Designing a minibinder for a Chryseobacterium sorting-domain protein

The target is a secretion system C-terminal sorting domain-containing protein from the Chryseobacterium group.

Target sequence: MSAQTVFTQWNFDASPSPVATSTGVGTITLIGGVVENTQTTGTTACNCPYVNGNPNTGKAYTTKTYPAQDTASGTAGIQFSVSTVGVSAISASVDVYGSNTASKYVQVQYTTDGSTWINVTATPTSLAPSTWSTVATNLPATAGNNANFALRVVSVFDPANNTSYSAIGTTSTYASGGALRFDNVTVYNGTLAVSDVNGTKVNLVKNTNVGNAILFGAKANVLIVNVNGQVVKSAAVTDGTSLDVSSLAKGMYIVTGSVNGEKVSQKIIKN

Starting binder sequence: NSEDEADRERYSALVDQYERLERELRRVQRRSRNRSSAGRRQDRREIERLLEQLDELEDEMEEVFDRLLDQLQ

In silico complex, binder last:
Amino acid sequence: MSAQTVFTQWNFDASPSPVATSTGVGTITLIGGVVENTQTTGTTACNCPYVNGNPNTGKAYTTKTYPAQDTASGTAGIQFSVSTVGVSAISASVDVYGSNTASKYVQVQYTTDGSTWINVTATPTSLAPSTWSTVATNLPATAGNNANFALRVVSVFDPANNTSYSAIGTTSTYASGGALRFDNVTVYNGTLAVSDVNGTKVNLVKNTNVGNAILFGAKANVLIVNVNGQVVKSAAVTDGTSLDVSSLAKGMYIVTGSVNGEKVSQKIIKN
Amino acid sequence: NSEDEADRERYSALVDQYERLERELRRVQRRSRNRSSAGRRQDRREIERLLEQLDELEDEMEEVFDRLLDQLQ
Repeated sequence: MSAQTVFTQWNFDASPSPVATSTGVGTITLIGGVVENTQTTGTTACNCPYVNGNPNTGKAYTTKTYPAQDTASGTAGIQFSVSTVGVSAISASVDVYGSNTASKYVQVQYTTDGSTWINVTATPTSLAPSTWSTVATNLPATAGNNANFALRVVSVFDPANNTSYSAIGTTSTYASGGALRFDNVTVYNGTLAVSDVNGTKVNLVKNTNVGNAILFGAKANVLIVNVNGQVVKSAAVTDGTSLDVSSLAKGMYIVTGSVNGEKVSQKIIKN
Repeated sequence: NSEDEADRERYSALVDQYERLERELRRVQRRSRNRSSAGRRQDRREIERLLEQLDELEDEMEEVFDRLLDQLQ
């Protein structure tokens, strides 16, 4: 039986300061020129830098000002410093989401000495449009009982070329102004079950910017829900289905379904 | 209530703004296909700016959209 407990967590709902830990003690540092994402459009609609979290309720921490294209891979992001003094077995989990022009690839890393950073996964995590990705890992014994322990998430080049960033959006171009969001950053006392390590979300909808058709990448019975909560379309779909939505009014919709027993919801924008 | 009404009005305004930026983006993309190298570089910078603005609008729309859906539950 796995016996892990939350040791330190940021769920970004803490009061009075959402960047304070919700559980335990730790500090956030933005690195490599990254700053809090304060909206520049002049509206109060976005509660930036604390936007919708994972799940679709609660808050996440949103950041901007990542490196210019072709530069500074693996240097810019967010660091979570947590002393693990008094705790012998450590595991961790981080939720990451990005806007369409943000780097498609991120690397979660840890340090045990404050200066040497070790990748949590063998290859960078690939982010998908309108989709949260969870990166979880057990950490070596040296991460326990350690005043210098920290996690970080950094943007990295596309591993196919190692020279440039790729954008998250399938029709988008990387831009330094793209945003990355973080939520449910957790350091556990104890180990995670093997099936929980490096979990990824299933991508139900392939195209979040929708013209006349939604393209699906999984088998599901889907509902399409408008801003008023009304189901405006339902269908049985599979990987490769193209569902005609030319009759839908422009605006945002939720596409929801069940994939392999798990509920999935994705936001789309209909043009 | 008055917050519901404000959110619906703002959502509608955000959709209109998104449509305007989407049209501008497509116009610049079409123009760029027929321009010199210098013109294409200028258009590439404008396209990047428009994409960043669209990302910001999507965040705002998502926040308002979720509040409107919560009101129905």

All structures and binding effects described here are computed predictions, not measurements.

Q: Leu51, in the binder's second helix, only grazes the target's Thr101 and Thr173. What does Leu51→Glu do?

A: Predicted affinity increases greatly, and this variant becomes the parent for further mutation. Glu51 packs against the target's Thr101, Ser172 and Thr173 and hydrogen-bonds to the Thr173 backbone. These polar loops probably suit a side chain that can accept a hydrogen bond, which leucine cannot.

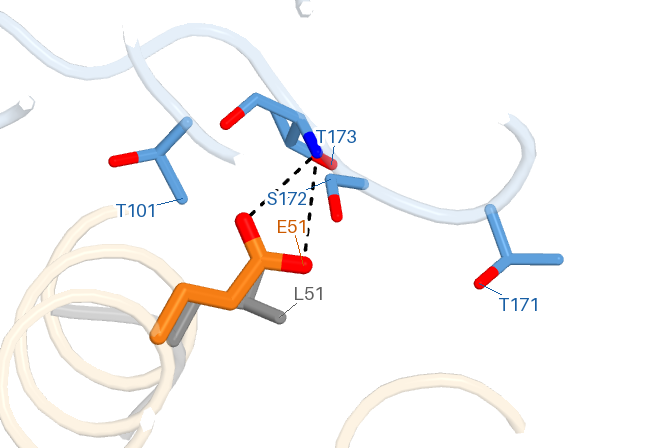
Leu51→Glu near the target's Thr101, Ser172 and Thr173, with the old side chain gray, the new one orange and target residues blue. Only one of the repeated predictions is pictured each time, with dashes for its possible hydrogen bonds; the discussion ignores those that don't recur across predictions.

Q: Glu58 hydrogen-bonds to the target's Asn100 and touches Ile269, while Leu69 rests on the target's Val227. How does Glu58→Gln/Leu69→Phe fare?

A: It outperforms the parent in silico, and both mutations are kept. Gln58 adds a hydrogen bond to the target's Ser130, and Phe69 spreads across Val225, Val227, Gly229 and Ile254. The extra bond, better coverage of this nonpolar patch, or both could be responsible.

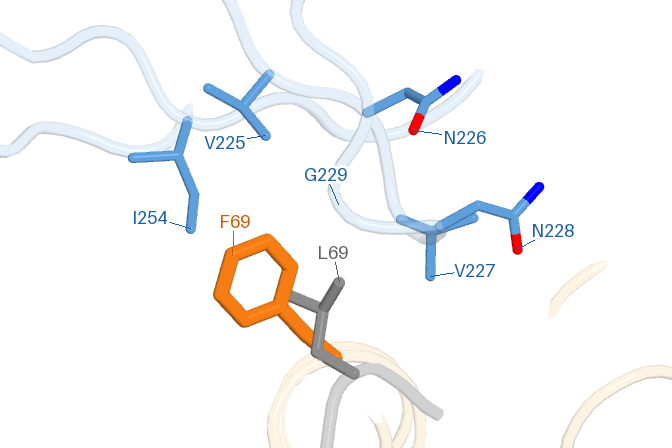
Leu69→Phe with the target's Val225, Val227, Gly229 and Ile254.

Q: Glu60, also in the second helix, lies against the target's Ala45. What follows from Glu60→Gln?

A: The variant is predicted to bind much worse and is dropped. Gln60 touches the target's Thr43 instead, a small shift that does not explain so large a loss.

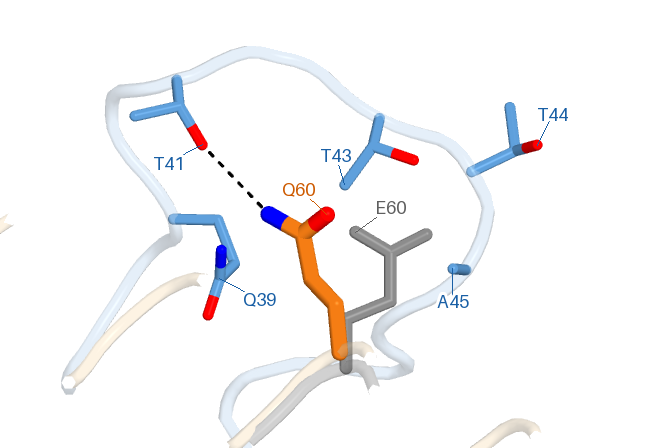
Glu60→Gln beside the target's Thr43 and Ala45.

Q: Asp66 forms a salt bridge with the target's Lys267, hydrogen-bonds to Asn52 and touches Asn56. Asp70 hydrogen-bonds to that same Asn56. What about Asp66→Tyr/Asp70→Gln?

A: The pair ranks far lower than the parent. Tyr66 packs against the target's Asn52, Asn56, Ile254 and Lys267, while Gln70 makes only glancing contact. Packing apparently cannot replace the lost polar bonds, though neither mutation is tested alone.

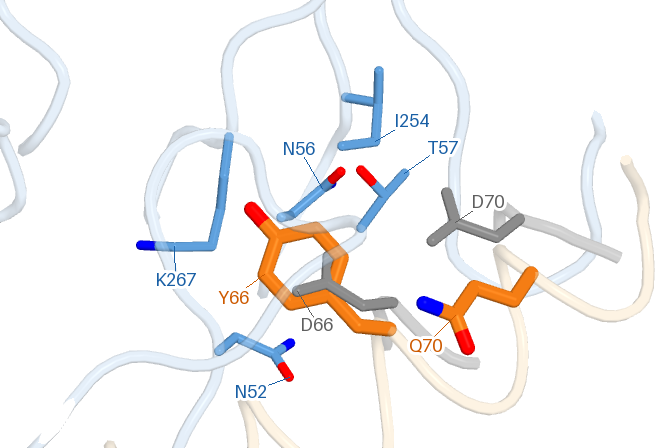
Asp66→Tyr/Asp70→Gln with the target's Asn52, Asn56, Ile254 and Lys267.

Q: Tyr18, in the binder's first helix, contacts the target's Asn209, Ile269 and Asn271. What is the effect of Tyr18→Phe?

A: Predicted affinity decreases sharply. Phe18 retains only the Ile269 contact, suggesting that the tyrosine hydroxyl helps seat the ring beside the target's polar asparagines.

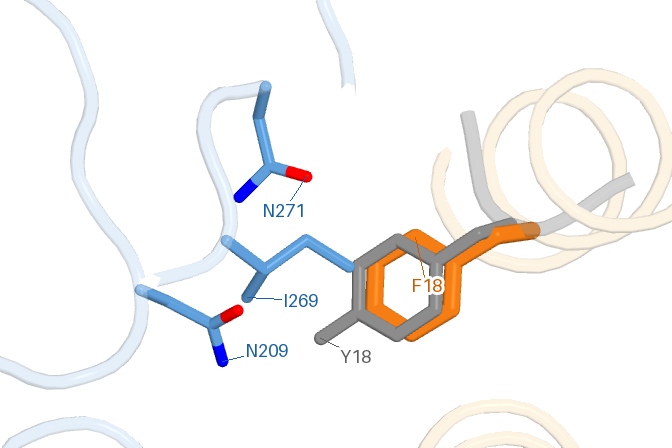
Tyr18→Phe near the target's Asn209, Ile269 and Asn271.

Q: Glu52 forms a salt bridge with the target's Lys64. How does Glu52→Ala compare?

A: It underperforms badly in silico. Ala52 makes no lasting contact with the target, probably because it is both short and uncharged.

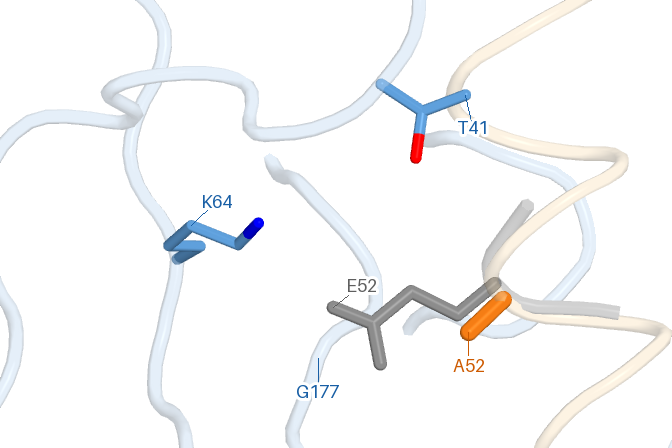
Glu52→Ala with the target's Thr41, Lys64 and Gly177.

Q: And Glu52→Lys, which puts a long, positive side chain in place of that partner for the target's Lys64?

A: This is predicted to weaken binding greatly. Lys52 finds no steady partner, and the binder's Glu56 also loses its bridge to the target's Lys64. Together, the alanine and lysine results suggest that this site needs the acidic group, which length alone cannot replace.

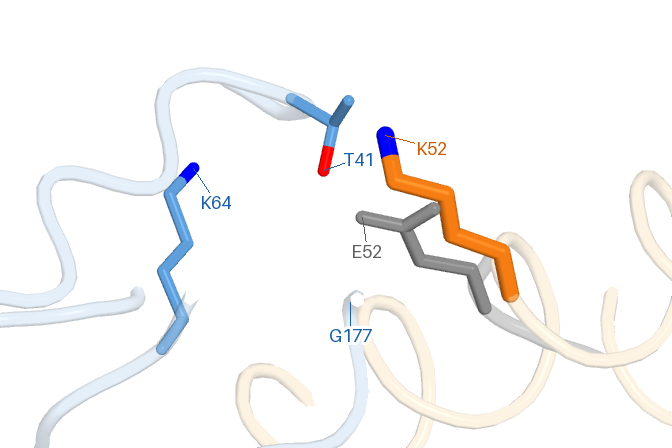
Glu52→Lys with the target's Thr41, Lys64 and Gly177.

Q: Gln58 hydrogen-bonds to the target's Asn100 and Ser130 and touches Ile269. What happens with Gln58→Met?

A: The variant ranks far lower. Met58 packs against the target's Met252 and Ile269 but forms neither hydrogen bond, so the polar tip seems to matter more than added nonpolar contact.

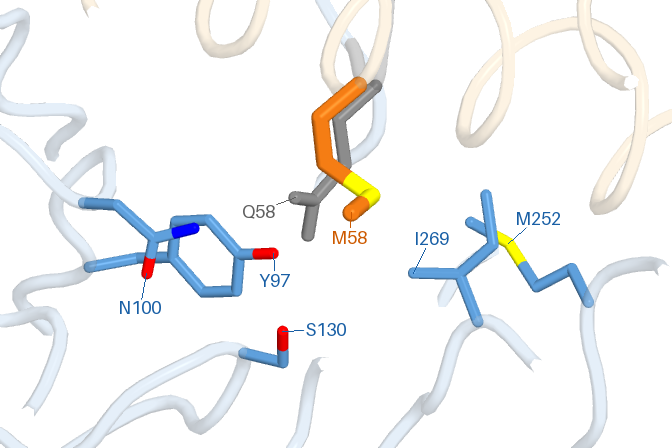
Gln58→Met among the target's Asn100, Ser130, Met252 and Ile269.

Q: Phe65 nestles among the target's Asn226, Val227, Met252, Tyr253, Ile254 and Lys267. How does Phe65→Ile perform?

A: It is predicted to bind far worse. Ile65 no longer reaches the target's Asn226 or Tyr253, and some first-helix contacts disappear. A smaller, branched side chain probably fills this site less well than a flat ring.

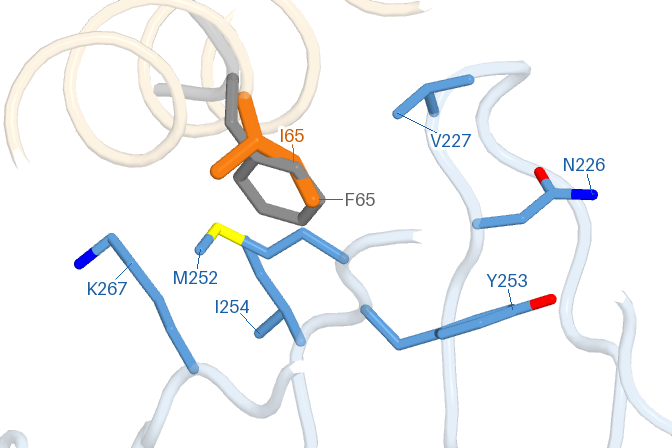
Phe65→Ile with the target's Asn226, Val227, Met252, Tyr253, Ile254 and Lys267.

Q: Glu56 engages the target's Gln39, Thr41 and Lys64. Glu62 bridges to the target's Arg181, hydrogen-bonds to Tyr97 and touches Met252 and Lys267. What does Glu56→Ser/Glu62→Thr do?

A: Predicted affinity decreases steeply, and the binder cannot be placed reliably on the target. Short, neutral side chains cannot form the salt bridges, a plausible cause, but each mutation's share is unknown.

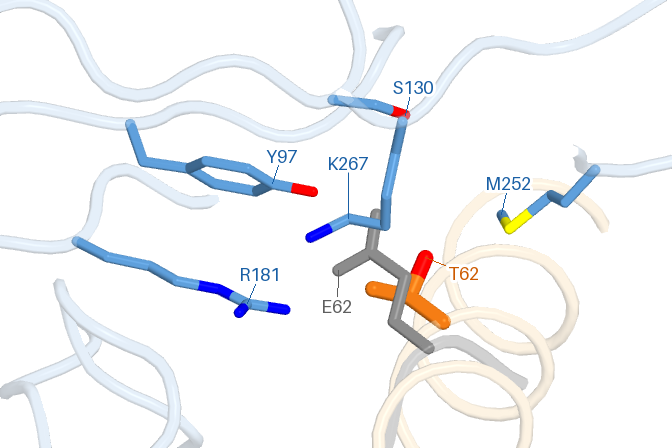
Glu62→Thr with the target's Tyr97, Arg181, Met252 and Lys267.

Q: Glu60 touches the target's Ala45, and Phe65 occupies the site around the target's Val227, Met252 and Ile254. What comes of Glu60→Leu/Phe65→Trp?

A: This variant ranks far lower, with no trustworthy bound arrangement. Tryptophan may be too bulky, or leucine may suit the threonine-rich target loop poorly; the result cannot separate these explanations.

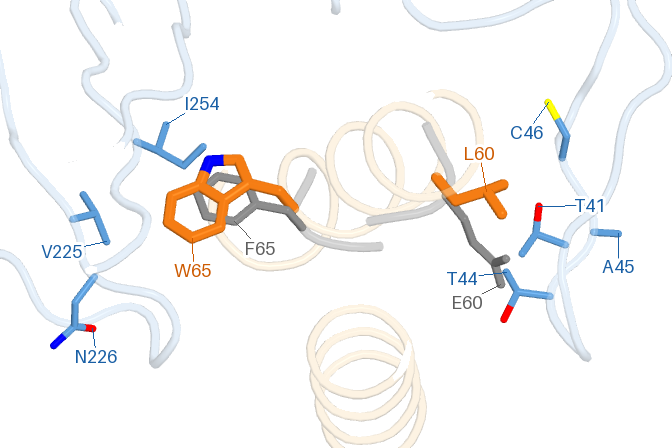
Glu60→Leu/Phe65→Trp with the target's Thr44, Ala45, Asn226 and Ile254.

Q: Glu22 brushes the target's Asn209 and Asn271, and Leu72, near the binder's C-terminus, touches the target's Asn228. How does Glu22→Asn/Leu72→Ala fare?

A: It is predicted to strengthen binding and becomes the parent. Asn22 hydrogen-bonds to the target's Asn209 and packs against Asn271, while Ala72 still reaches Asn228. Pairing amide with amide is a plausible benefit, though the alanine may also contribute.

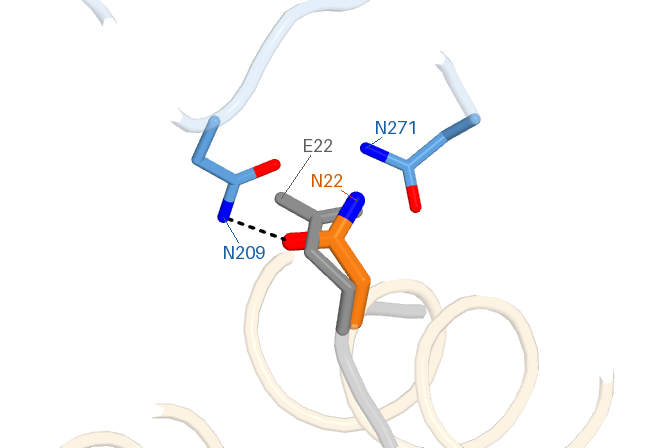
Glu22→Asn beside the target's Asn209 and Asn271.

Q: Val15 rests on the target's Lys250 and Gly251, and Phe65 sits among the target's Val227, Met252, Tyr253 and their neighbors. What about Val15→Leu/Phe65→Tyr?

A: The pair underperforms in silico. Tyr65 hydrogen-bonds to the backbone of the target's Asn226 but loses Tyr253, and Leu15 loses Lys250. Either enlargement could disturb a close fit.

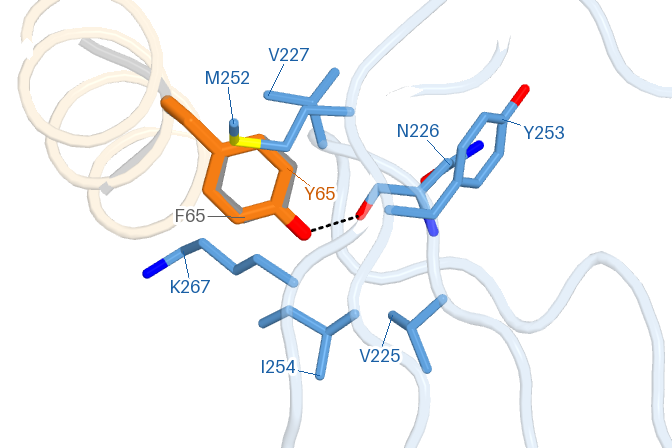
Phe65→Tyr with the target's Asn226, Val227, Met252 and Tyr253.

Q: Ile47 hardly reaches the target's Thr173, whereas Glu51 hydrogen-bonds to it and touches Ser172. What is the effect of Ile47→Leu/Glu51→Asp?

A: Predicted affinity is essentially unchanged, so the parent stays. Leu47 remains peripheral, and Asp51 preserves the hydrogen bonds to the target's Thr173, suggesting that a shorter acid can serve here.

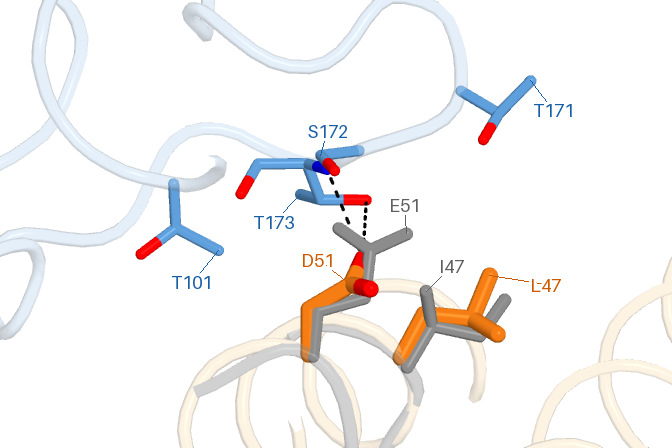
Ile47→Leu/Glu51→Asp near the target's Thr101, Ser172 and Thr173.

Q: Asp59 forms a salt bridge with the target's Arg181. In this parent, Glu60 hydrogen-bonds to the target's Thr43 and touches Ala45. What does Asp59→Met/Glu60→Gln do?

A: It ranks about level and is not adopted. Met59 packs against the target's Gln39, Val51, Thr62 and Arg181, and Gln60 bonds to the backbone of Thr41 and Thr43. These contacts may offset the lost bridge. Glu60→Gln alone ranked far lower in an earlier parent, so its effect seems to depend on context.

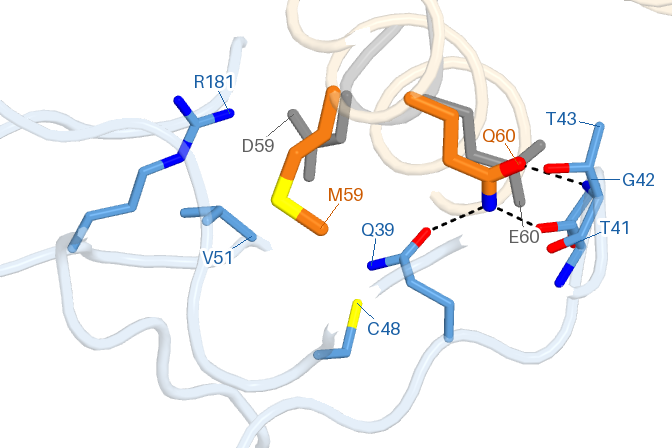
Asp59→Met/Glu60→Gln with the target's Gln39, Thr41, Thr43, Val51 and Arg181.

Q: Leu68 packs against the target's Val227. How does Leu68→Ser compare?

A: It is predicted to bind worse. Ser68 scarcely reaches the valine, and the binder's Arg8 loses a hydrogen bond to the target's Asn228. A small polar residue probably leaves this nonpolar spot poorly covered.

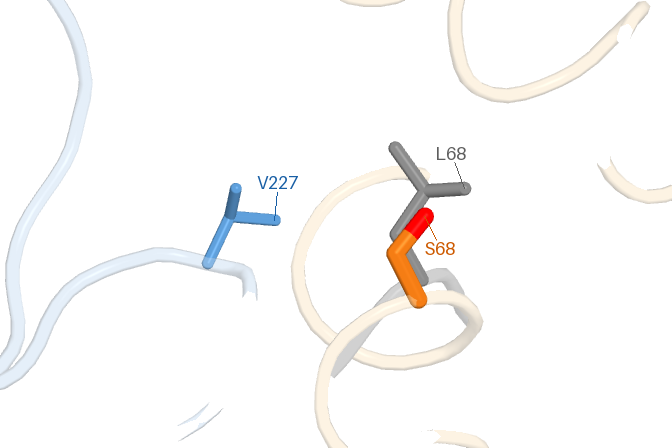
Leu68→Ser beside the target's Val227.

Q: Glu51 hydrogen-bonds to the target's Thr173, and Glu60 to the target's Thr43. What follows from Glu51→Gln/Glu60→Gln?

A: The variant matches the parent in silico and is not kept. Gln51 retains the bond to the target's Thr173 backbone, while Gln60 bonds to Gln39 and the backbone of Thr41 and Thr44. Hydrogen bonding may count for more than charge at these positions in this parent.

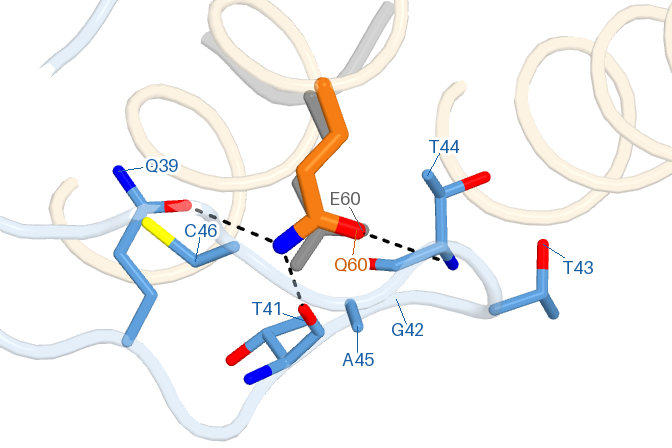
Glu60→Gln with the target's Gln39, Thr41, Thr43 and Thr44.

The best design carries Glu22→Asn/Leu51→Glu/Glu58→Gln/Leu69→Phe/Leu72→Ala. It is predicted to bind far better than the starting binder, with a confidently modelled interface.

Final binder sequence: NSEDEADRERYSALVDQYERLNRELRRVQRRSRNRSSAGRRQDRREIERLEEQLDELQDEMEEVFDRLFDQAQ

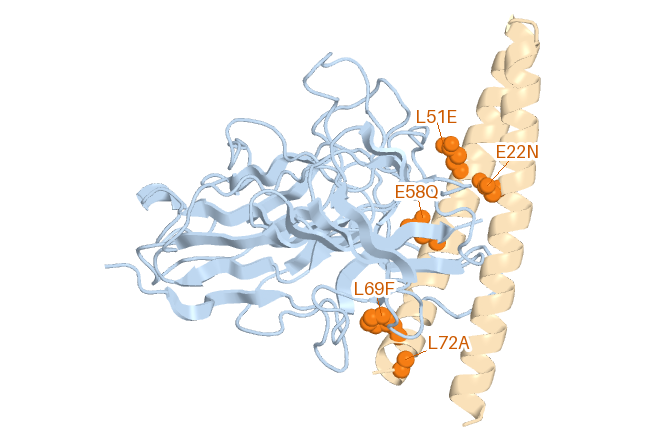
The whole final complex, with the target pale blue, the binder pale orange and side chains that differ from the start as orange spheres.

For this target, the predictions favor nonpolar coverage of the patch around its Val227, Met252 and Ile254, supplied by the binder's Phe65, Leu68 and Phe69 alongside Tyr11 and Met61. Every variant replacing Phe65 ranks lower, although only isoleucine is tested alone.

Around that patch, the predictions favor polar partners. Binder position 51 suits a hydrogen-bond acceptor for the target's Thr173 backbone, and position 58 suits glutamine facing the target's Asn100 and Ser130. The binder's Tyr18, and possibly Asn22, complement the target's Asn209 and Asn271. Binder Glu52 is best retained, and paired mutations support keeping Glu56, Glu62, Asp66 and Asp70, acids that mostly lie near the target's Lys64, Arg181 and Lys267.

In the binder, the predictions argue against removing Tyr18's hydroxyl, removing or reversing Glu52's charge, making position 58 nonpolar, or shrinking Phe65 or Leu68. Glutamate is the safer choice at position 60, where glutamine is tolerated only in some settings.